Antibody edits against molybdopterin synthase sulfur carrier subunit

The target is the molybdopterin synthase sulfur carrier subunit from Alteromonadaceae: MIKVLFFAQLRETLGTEQCEVELDSCTINELKQQLIQSQPEWQQALTQANLLVAVNQAMANGQTVVKAGDEVALFPPVTGG

The starting antibody Fv, numbered sequentially along each chain, is: VH: QVKLVESGGGVVQPGRSLRLSCEASGFDISFQAMHWVRQAPGKGLEWVAVIEPFNDNTYYADSVKGRFTISRDNSKNTVFMQMDSLRAEDTAVYYCHRREPKVGGVEDYWGQGTLVTVSS VL: DIQMTQSPSTLSASVGDRVTITCRASQFIDDSLAWYQQKPGKAPKLLIYKASNLQSGVPSRFSGSGSETHFTLTISSLQPDDVATYYCQEYYSYPRTFGQGTKVEIK

Folding the sequences together gives this model.
Amino acid sequence: MIKVLFFAQLRETLGTEQCEVELDSCTINELKQQLIQSQPEWQQALTQANLLVAVNQAMANGQTVVKAGDEVALFPPVTGG
Amino acid sequence: QVKLVESGGGVVQPGRSLRLSCEASGFDISFQAMHWVRQAPGKGLEWVAVIEPFNDNTYYADSVKGRFTISRDNSKNTVFMQMDSLRAEDTAVYYCHRREPKVGGVEDYWGQGTLVTVSS
Amino acid sequence: DIQMTQSPSTLSASVGDRVTITCRASQFIDDSLAWYQQKPGKAPKLLIYKASNLQSGVPSRFSGSGSETHFTLTISSLQPDDVATYYCQEYYSYPRTFGQGTKVEIK
């Protein structure tokens, strides 16, 4: 299981604080693709520019590999915040 | 709607090979982990193999490691299992299985199964 | 590898009885546990996911509980339609593991 946590207004936009992905390994970009395939209504929020990503509380990017047991945090883009 | 259809089962002698197919419709297997689960006659369920999306990582039950190979062709939306060096204990119904968590539920679909009989 | 030990192997009860099936994992699996129902000649049907969440379309007399290593499936009032074999499955790691099954019968 890869845990995915949503923060700030992403929680409200997506209607949940978290979800799980039953994969052993993928990149963050692949993770987003699977989430969108599972929840097509999330496409706009998850493809927005400058979405911030952390993996196990360390800043990451779309190419970062995540594995089962990892915790992925997604934040909306921040300007001055 | 989502449908999984297995084929390729049959009766074979020990030491021979078979190739199973699982044709999916209603979803794109290129984004999904796809599993094989088997059940020997009168016995319980045994997980056999998985192929994961994107990187095509594969994992196997110890009972089949080195003899079975799971693969897929995304252009045909089809998962395969090559079964080599078949043994009597491989006799089972083989199910194709998809599970994916989503908000408020789980996508959980099984095929009808295909019977493999390994006997002399 | 994780071993799933399910008990009892067979359970015989009367219509209306409360029945309980237990499943123990040899290692921590958090709440990554599913319960399946299987009737003869059919594919398994998911009843419970994430240890305690009822799958859509499953009667509310089914419930799941537990976490970490000890899990329970409960049927609050057994019905004739519930005659089946029940399996727990962990999906915490690969390889996935099923319990050996519990056959539920009506007296």
């Amino acid at each position: 299981m890869i845990k995915v946590l949503f923060f700030a207004q992403l929680r409200e936009t997506l209607g949940t604080e978290q979800c799980e992905v039953e994969l052993d390994s993928c990149t963050i970009n692949e993770l987003k693709q699977q989430l969108i395939q599972s929840q097509p209504e999330w496409q706009q929020a998850l493809t927005q520019a400058n979405l911030l990503v952390a993996v196990n509380q360390a800043m990451a990017n779309g190419q970062t590999v995540v594995k089962a047991g990892d915790e992925v945090a997604l934040f909306p883009p921040v300007t001055g915040g | 709607q989502v449908k999984l259809v297995e084929s390729g089962g049959g009766v074979v002698q020990p030491g021979r090979s078979l190739r199973l197919s699982c044709e999916a419709s209603g979803f794109d297997i290129s984004f999904q982990a796809m599993h094989w689960v088997r059940q020997a006659p009168g016995k319980g369920l045994e997980w056999v193999a998985v192929i994961e999306p994107f990187n095509d990582n594969t994992y196997y039950a110890d009972s089949v490691k080195g003899r079975f190979t799971i693969s897929r062709d995304n252009s045909k939306n089809t998962v395969f299992m090559q079964m080599d060096s078949l043994r009597a204990e491989d006799t089972a119904v083989y199910y194709c299985h998809r599970r994916e968590p989503k908000v408020g539920g789980v996508e959980d679909y099984w095929g009808q199964g295909t019977l493999v009989t390994v006997s002399s | 590898d994780i071993q799933m030990t399910q008990s009892p192997s067979t359970l015989s009860a009367s219509v209306g009885d409360r029945v309980t099936i237990t499943c123990r994992a040899s290692q921590f699996i958090d709440d990554s546990l599913a319960w399946y129902q299987q009737k003869p000649g059919k594919a398994p049907k998911l009843l419970i996911y994430k240890a305690s969440n009822l799958q859509s379309g499953v009667p509310s007399r089914f419930s799941g509980s537990g976490s970490e290593t000890h899990f329970t499936l409960t049927i609050s009032s057994l019905q004739p339609d519930d005659v089946a074999t029940y399996y727990c499955q962990e999906y915490y790691s690969y390889p996935r593991t099923f319990g050996q099954g519990t056959k539920v019968e009506i007296k």

All structures, and all judgments of whether an edit strengthens, weakens or maintains binding, are computed rather than measured.

1. The first edit is heavy-chain P53R, in CDR-H2, where the proline rests against target L23. The mutant is predicted to bind far more weakly and is dropped. No reliable pose emerges, perhaps because a long, charged arginine suits this hydrophobic contact poorly.

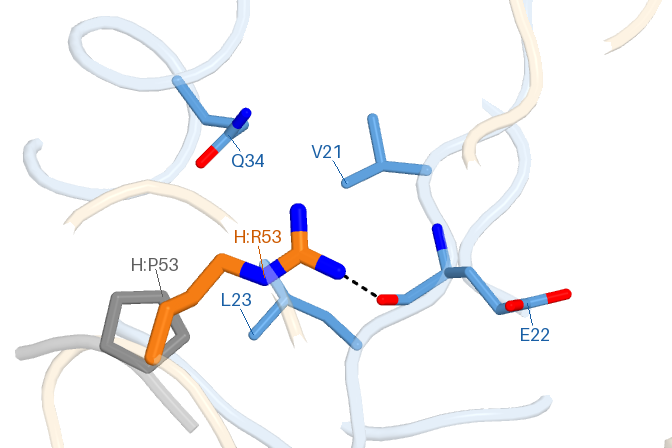
Heavy-chain P53R near target L23 and Q34, with the old side chain gray, the new one orange and target residues blue. Throughout, dashed lines are the polar contacts of just the one model drawn; the text counts only contacts that most of the models share.

2. Heavy-chain E52Q is paired with light-chain S32Y. E52 touches target L23 and hydrogen-bonds to the backbone of D24, close to its negative charge; S32 grazes target M1. The modelled interface improves, making this the best design so far. Q52 keeps the backbone bond without the charge, and heavy-chain N55 and N57 gain hydrogen bonds to D24. Y32 lies against target M1 and hydrogen-bonds to E20. Relieved repulsion and added contact may both contribute.

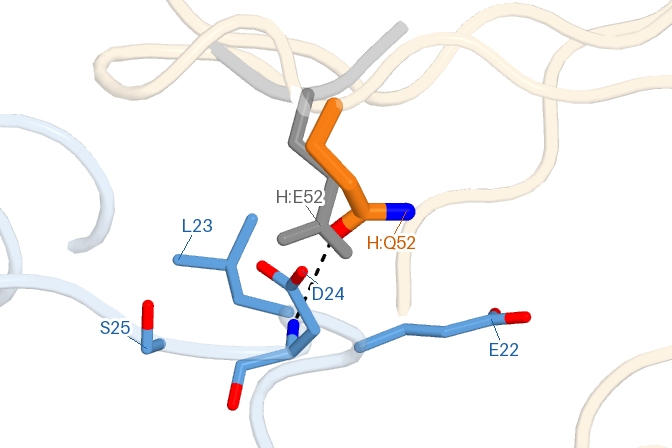
Heavy-chain E52Q beside target L23 and D24.

3. Heavy-chain F31Y/Q52R is combined with light-chain R96Y. F31 lies against target helix residues Q33 and Q37, Q52 bonds to the D24 backbone, and R96 forms a salt bridge with target E22. Together the edits are expected to hurt greatly, and none is kept. Without a dependable pose, the cause cannot be located.

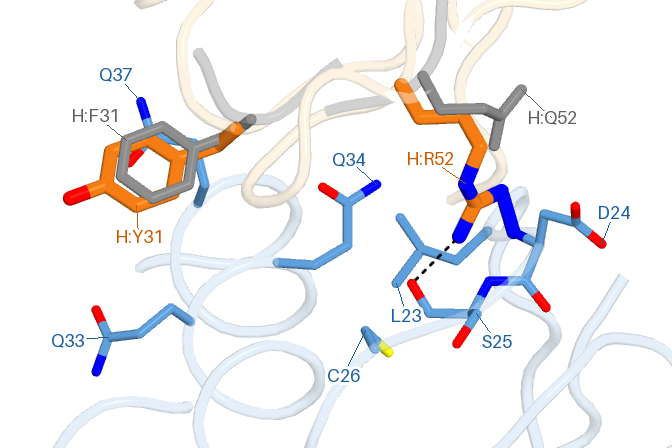
Heavy-chain Q52R and F31Y with target D24, Q33 and Q37.

4. Heavy-chain Y59R/V103I replaces a tyrosine that covers and hydrogen-bonds to target D24, and a CDR-H3 valine touching target T16 and W42. The modelled interface deteriorates sharply, so both edits are discarded. I103 retains the valine's partners, but R59 finds no stable contact and heavy-chain N55 loses its bond to D24. Disruption around D24 is the likelier cause, despite arginine's complementary charge.

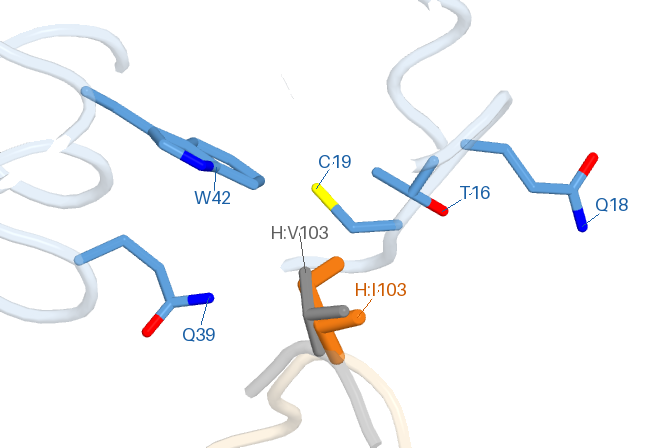
Heavy-chain V103I beside target T16 and W42.

5. Heavy-chain A33P/F54Y comes with light-chain Y94L. A33 and Y94 only brush target E22, while F54 lies across target L23, E30 and Q34. Predicted binding is essentially unchanged, and the edits are not retained. P33 meets L23, Y54 adds a hydrogen bond to Q34, and L94 loses contact. Heavy-chain E100 gives up its own bond to Q34, so gains and losses may cancel.

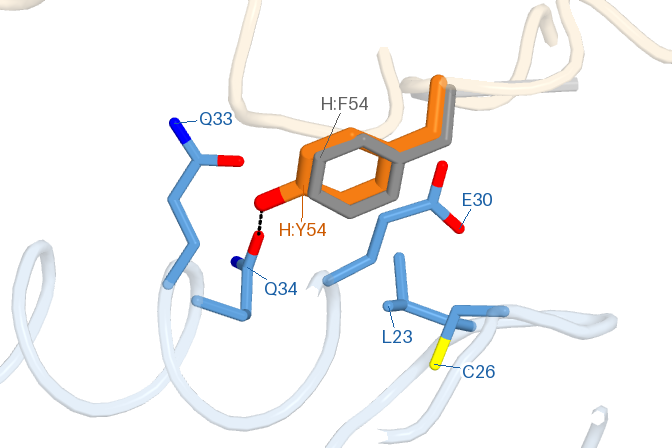
Heavy-chain F54Y with target L23, E30 and Q34.

6. Heavy-chain K102E reverses the charge of a CDR-H3 residue hydrogen-bonded to the backbone of target S38. The edit is predicted to diminish binding and is rejected. E102 instead touches target M1 and makes a backbone hydrogen bond with E20, bringing the two acids close. Repulsion and the lost S38 bond probably outweigh these new contacts.

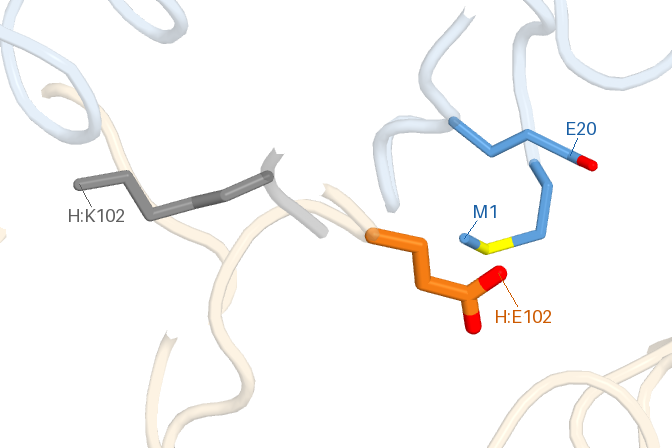
Heavy-chain K102E near target M1 and E20, with the old binder laid onto the new pose.

7. Heavy-chain P101V and light-chain R96P alter two partners of target E22, one a packing contact and the other a salt bridge. The mutant is expected to bind about as well and is not adopted. V101 skims target M1 and E20, P96 makes no lasting contact, and heavy-chain R99 also loses its bridge to E22. Heavy-chain A33 and H35 engage E22 instead, suggesting that its partners are exchangeable.

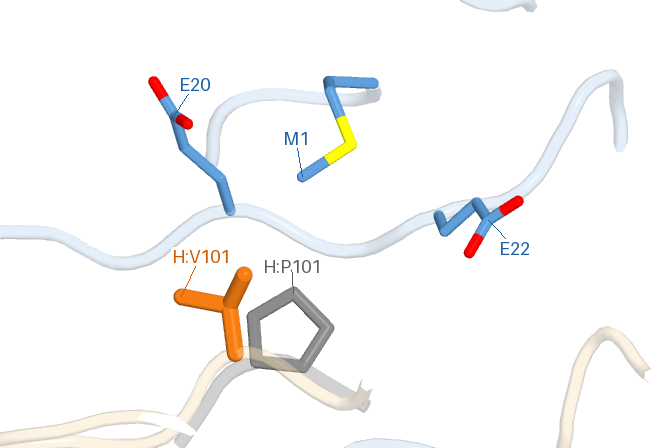
Heavy-chain P101V near target M1, E20 and E22.

8. Heavy-chain F31V/N55G shrinks the ring on target Q33 and Q37 and removes a side chain hydrogen-bonded to target D24 and S25. The pair is expected to hurt and is set aside. V31 touches Q34 and Q37, whereas G55 has no persistent contact. Either reduced helix coverage or the missing hydrogen bonds could be responsible.

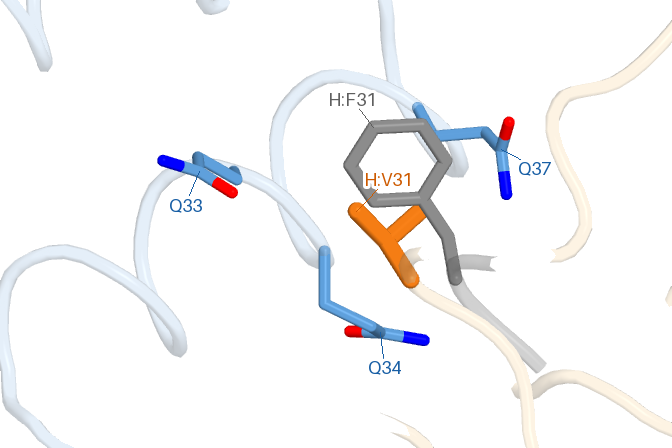
Heavy-chain F31V with target Q33, Q34 and Q37.

9. Heavy-chain F31P/N57G replaces the same ring and an asparagine bonded to target D24. Predicted binding falls steeply, and neither edit is kept. P31 meets target Q34 and Q37, but G57 loses contact, heavy-chain N55 releases D24, and heavy-chain F54 leaves target L23 and Q34. The edits appear to unsettle CDR-H2 more widely.

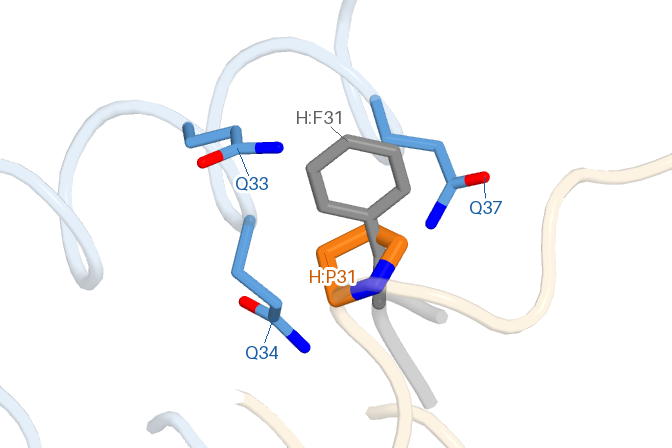
Heavy-chain F31P with target Q33, Q34 and Q37.

10. Light-chain Y91D changes a CDR-L3 tyrosine in marginal contact with target M1 and E22. The modelled interface holds roughly steady, and Y91 stays. D91 only grazes M1, while E22 trades heavy-chain R99 and P101 for A33 and H35. The ring seems to contribute little.

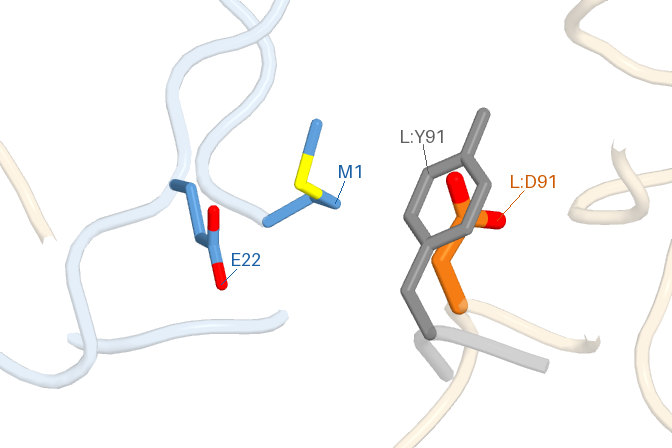
Light-chain Y91D near target M1 and E22.

11. Heavy-chain P53M and light-chain K50L replace the proline on target L23 and a CDR-L2 lysine salt-bridged to target E20. This mutant is predicted to bind more weakly and goes no further. M53 reaches both L23 and Q34, but L50 scarcely meets E20. The missing salt bridge is a plausible cause, although losing proline's rigidity may also matter.

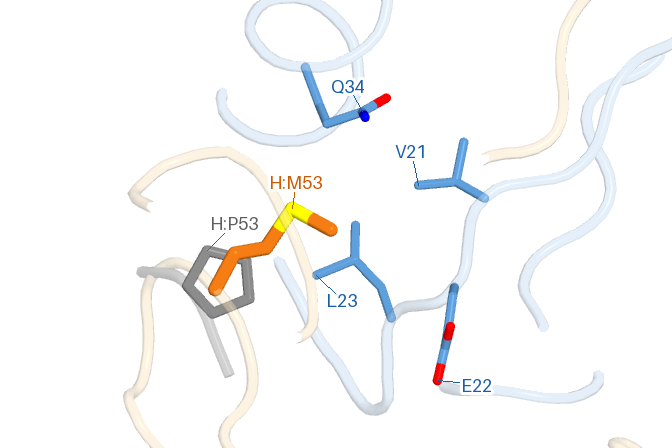
Heavy-chain P53M with target L23 and Q34.

12. Heavy-chain Q52V/N55H joins light-chain K50R. Q52 and N55 hydrogen-bond to target D24, N55 also to S25, and K50 pairs with target E20. Little change in binding is expected, and the best design so far stands. V52 nestles against L23 and D24, H55 touches target C26 and bonds to E30, and R50 preserves the salt bridge. The new contacts may offset the lost ones.

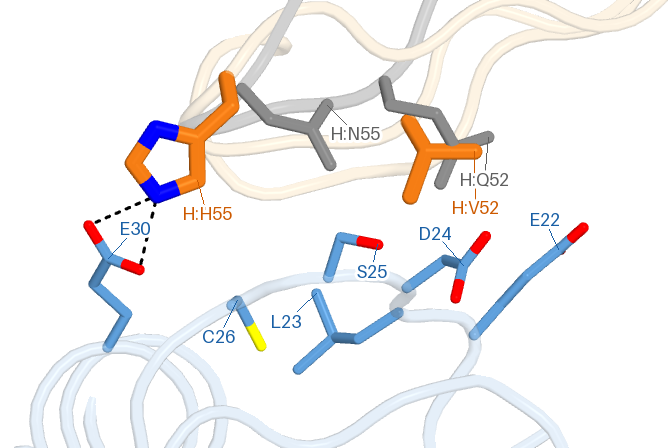
Heavy-chain Q52V and N55H with target L23, D24, C26 and E30.

13. Heavy-chain Q52Y, made alone, replaces the glutamine bonded to the backbone of target D24. The modelled interface deteriorates, so Q52 remains. Y52 spreads over target E22, L23 and D24 without that bond, and heavy-chain N55 loses its bond to S25. Since valine was tolerated in combination, bulk may matter more than the missing backbone bond.

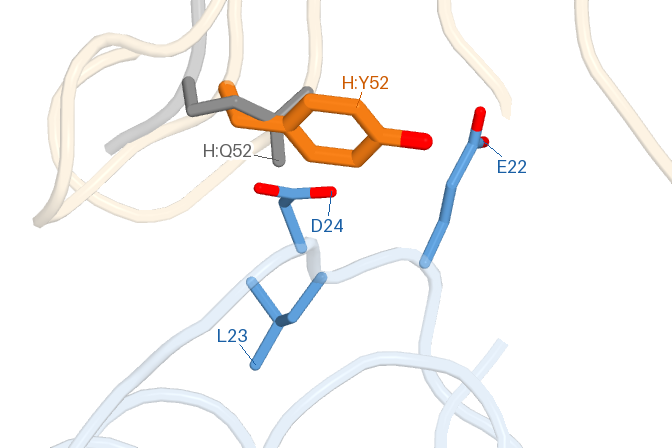
Heavy-chain Q52Y with target E22, L23 and D24.

14. Heavy-chain Q32F changes a CDR-H1 glutamine that hardly reaches target Q34 and Q37. The edit is predicted to boost binding and joins the best design so far. F32 settles against target Q34, Q37 and S38. Its broad ring probably covers helix surface that the glutamine left exposed, showing that polar residues can also offer a packing site.

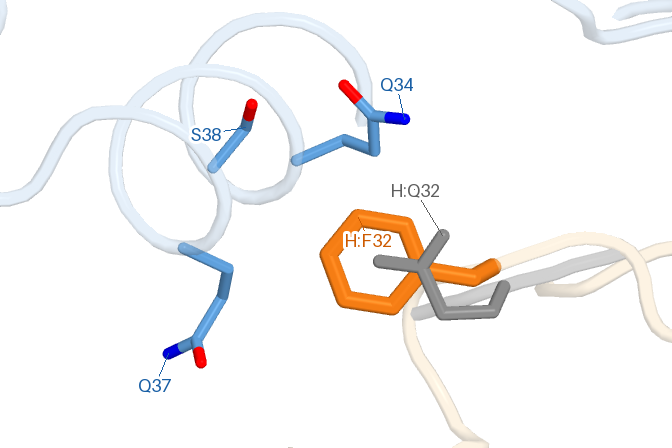
Heavy-chain Q32F with target Q34, Q37 and S38.

15. Heavy-chain F32L/A33Y replaces that new ring and the neighboring alanine, which lightly touches target E22. Far weaker binding is predicted, and both edits are abandoned. The mutant has no trustworthy pose, so lost helix packing and crowding by tyrosine remain only possibilities.

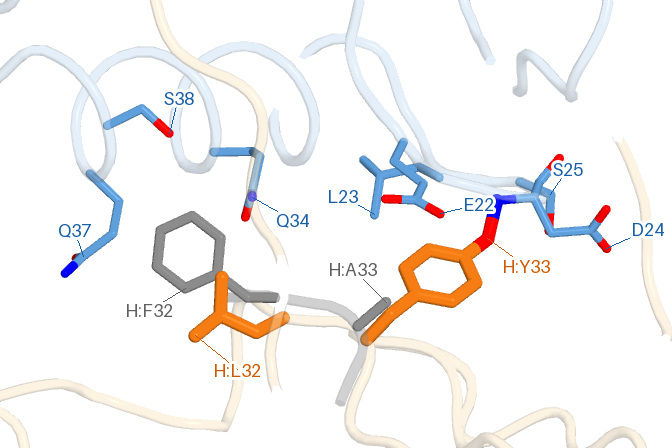
Heavy-chain A33Y and F32L with target E22, Q34, Q37 and S38.

16. Heavy-chain R99K exchanges the CDR-H3 arginine salt-bridged to target E22. It is expected neither to help nor to hurt appreciably, and R99 is retained. K99 forms the same bridge, so either basic side chain appears adequate.

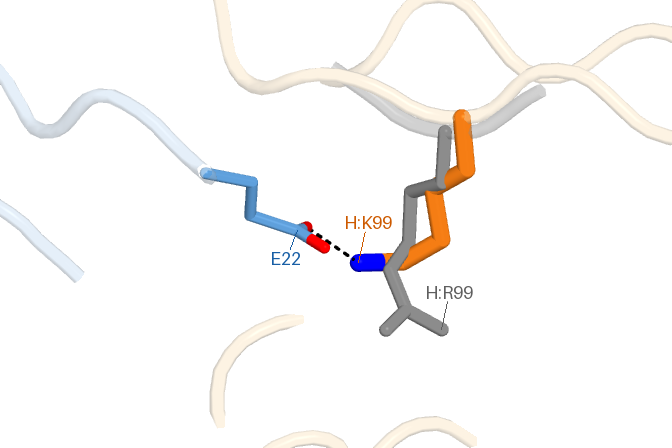
Heavy-chain R99K beside target E22.

17. Heavy-chain P101F/V103P accompanies light-chain R96Y. P101 now touches target E20, V103 rests on target T16 and W42, and R96 pairs with target E22. The mutant is predicted to bind more tightly and becomes the best design so far. F101 packs against target M1, P103 keeps the valine's partners, and Y96 both contacts and hydrogen-bonds to E22. Heavy-chain H35 also bonds to E22 as R99 lets go. Added aromatic packing and a stiffer loop may explain the gain, but no edit is isolated, and R96Y also appeared in the much poorer mutant 3.

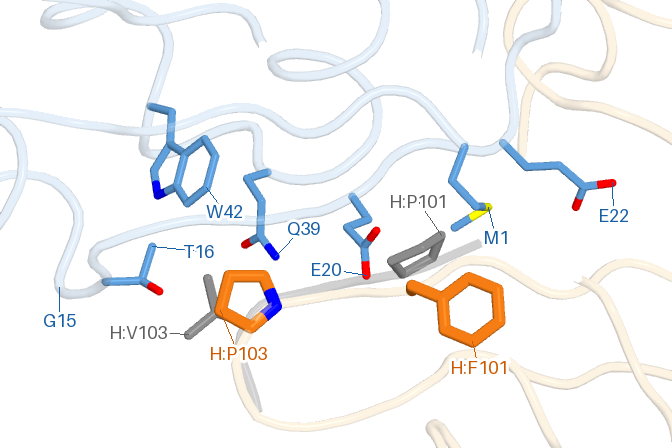
Heavy-chain V103P and P101F with target M1, T16, E20 and W42.

18. Heavy-chain F31L/F32A and light-chain Y32D replace two rings covering target Q33, Q34, Q37 and S38, and a third touching target M1 and bonded to E20. The modelled interface deteriorates severely, and the edits are discarded. L31 retains only Q37, A32 loses contact, and light-chain D32 puts a negative charge near E20. Reduced packing and repulsion probably compound each other.

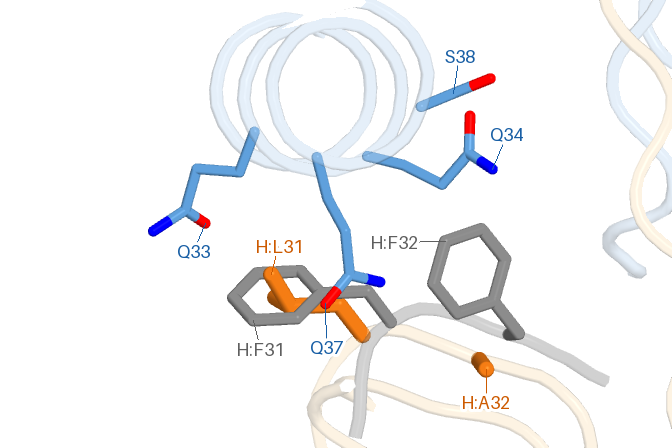
Heavy-chain F31L and F32A with target Q33, Q34, Q37 and S38.

The best design overall is mutant 17, carrying heavy-chain Q32F/E52Q/P101F/V103P and light-chain S32Y/R96Y. It has a confidently modelled interface and is predicted to bind far more tightly than the start: VH: QVKLVESGGGVVQPGRSLRLSCEASGFDISFFAMHWVRQAPGKGLEWVAVIQPFNDNTYYADSVKGRFTISRDNSKNTVFMQMDSLRAEDTAVYYCHRREFKPGGVEDYWGQGTLVTVSS VL: DIQMTQSPSTLSASVGDRVTITCRASQFIDDYLAWYQQKPGKAPKLLIYKASNLQSGVPSRFSGSGSETHFTLTISSLQPDDVATYYCQEYYSYPYTFGQGTKVEIK

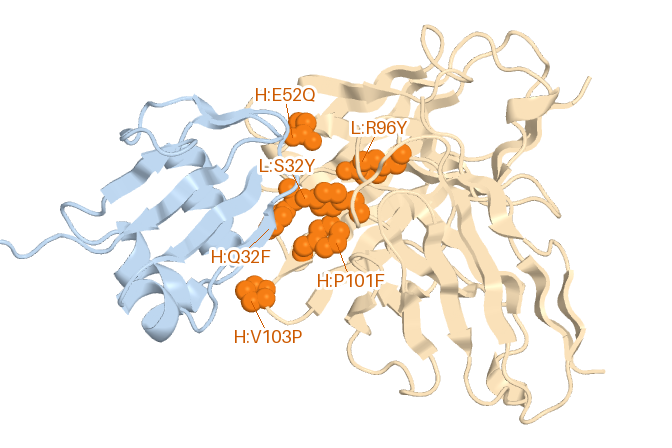
The final complex, with the target pale blue, the binder pale orange and side chains that differ from the start as orange spheres.

The predictions favor aromatic cover for the target helix from E30 to S38, supplied by heavy-chain F31, F32 and F54; F32 is the only gain traced to a single edit. Heavy-chain E100 and K102 add hydrogen bonds at S38. Compact nonpolar residues at heavy-chain 53 and 103 suit target L23 and the T16/W42 patch, while heavy-chain F101 and light-chain Y32 cover target M1.

At the target's acidic residues, the predictions mostly favor neutral hydrogen-bond donors: heavy-chain Q52, N55, N57 and Y59 for D24, and heavy-chain H35 with light-chain Y94 and Y96 for E22. Target E20 is best served by light-chain Y32 and a basic residue at light-chain 50. The models argue against acids near E20 or D24, bulk at heavy-chain 52, and arginine at heavy-chain 53. Mutants that shrink the helix-facing rings, or put glycine or arginine around D24, also fare poorly, though that evidence comes from combined edits.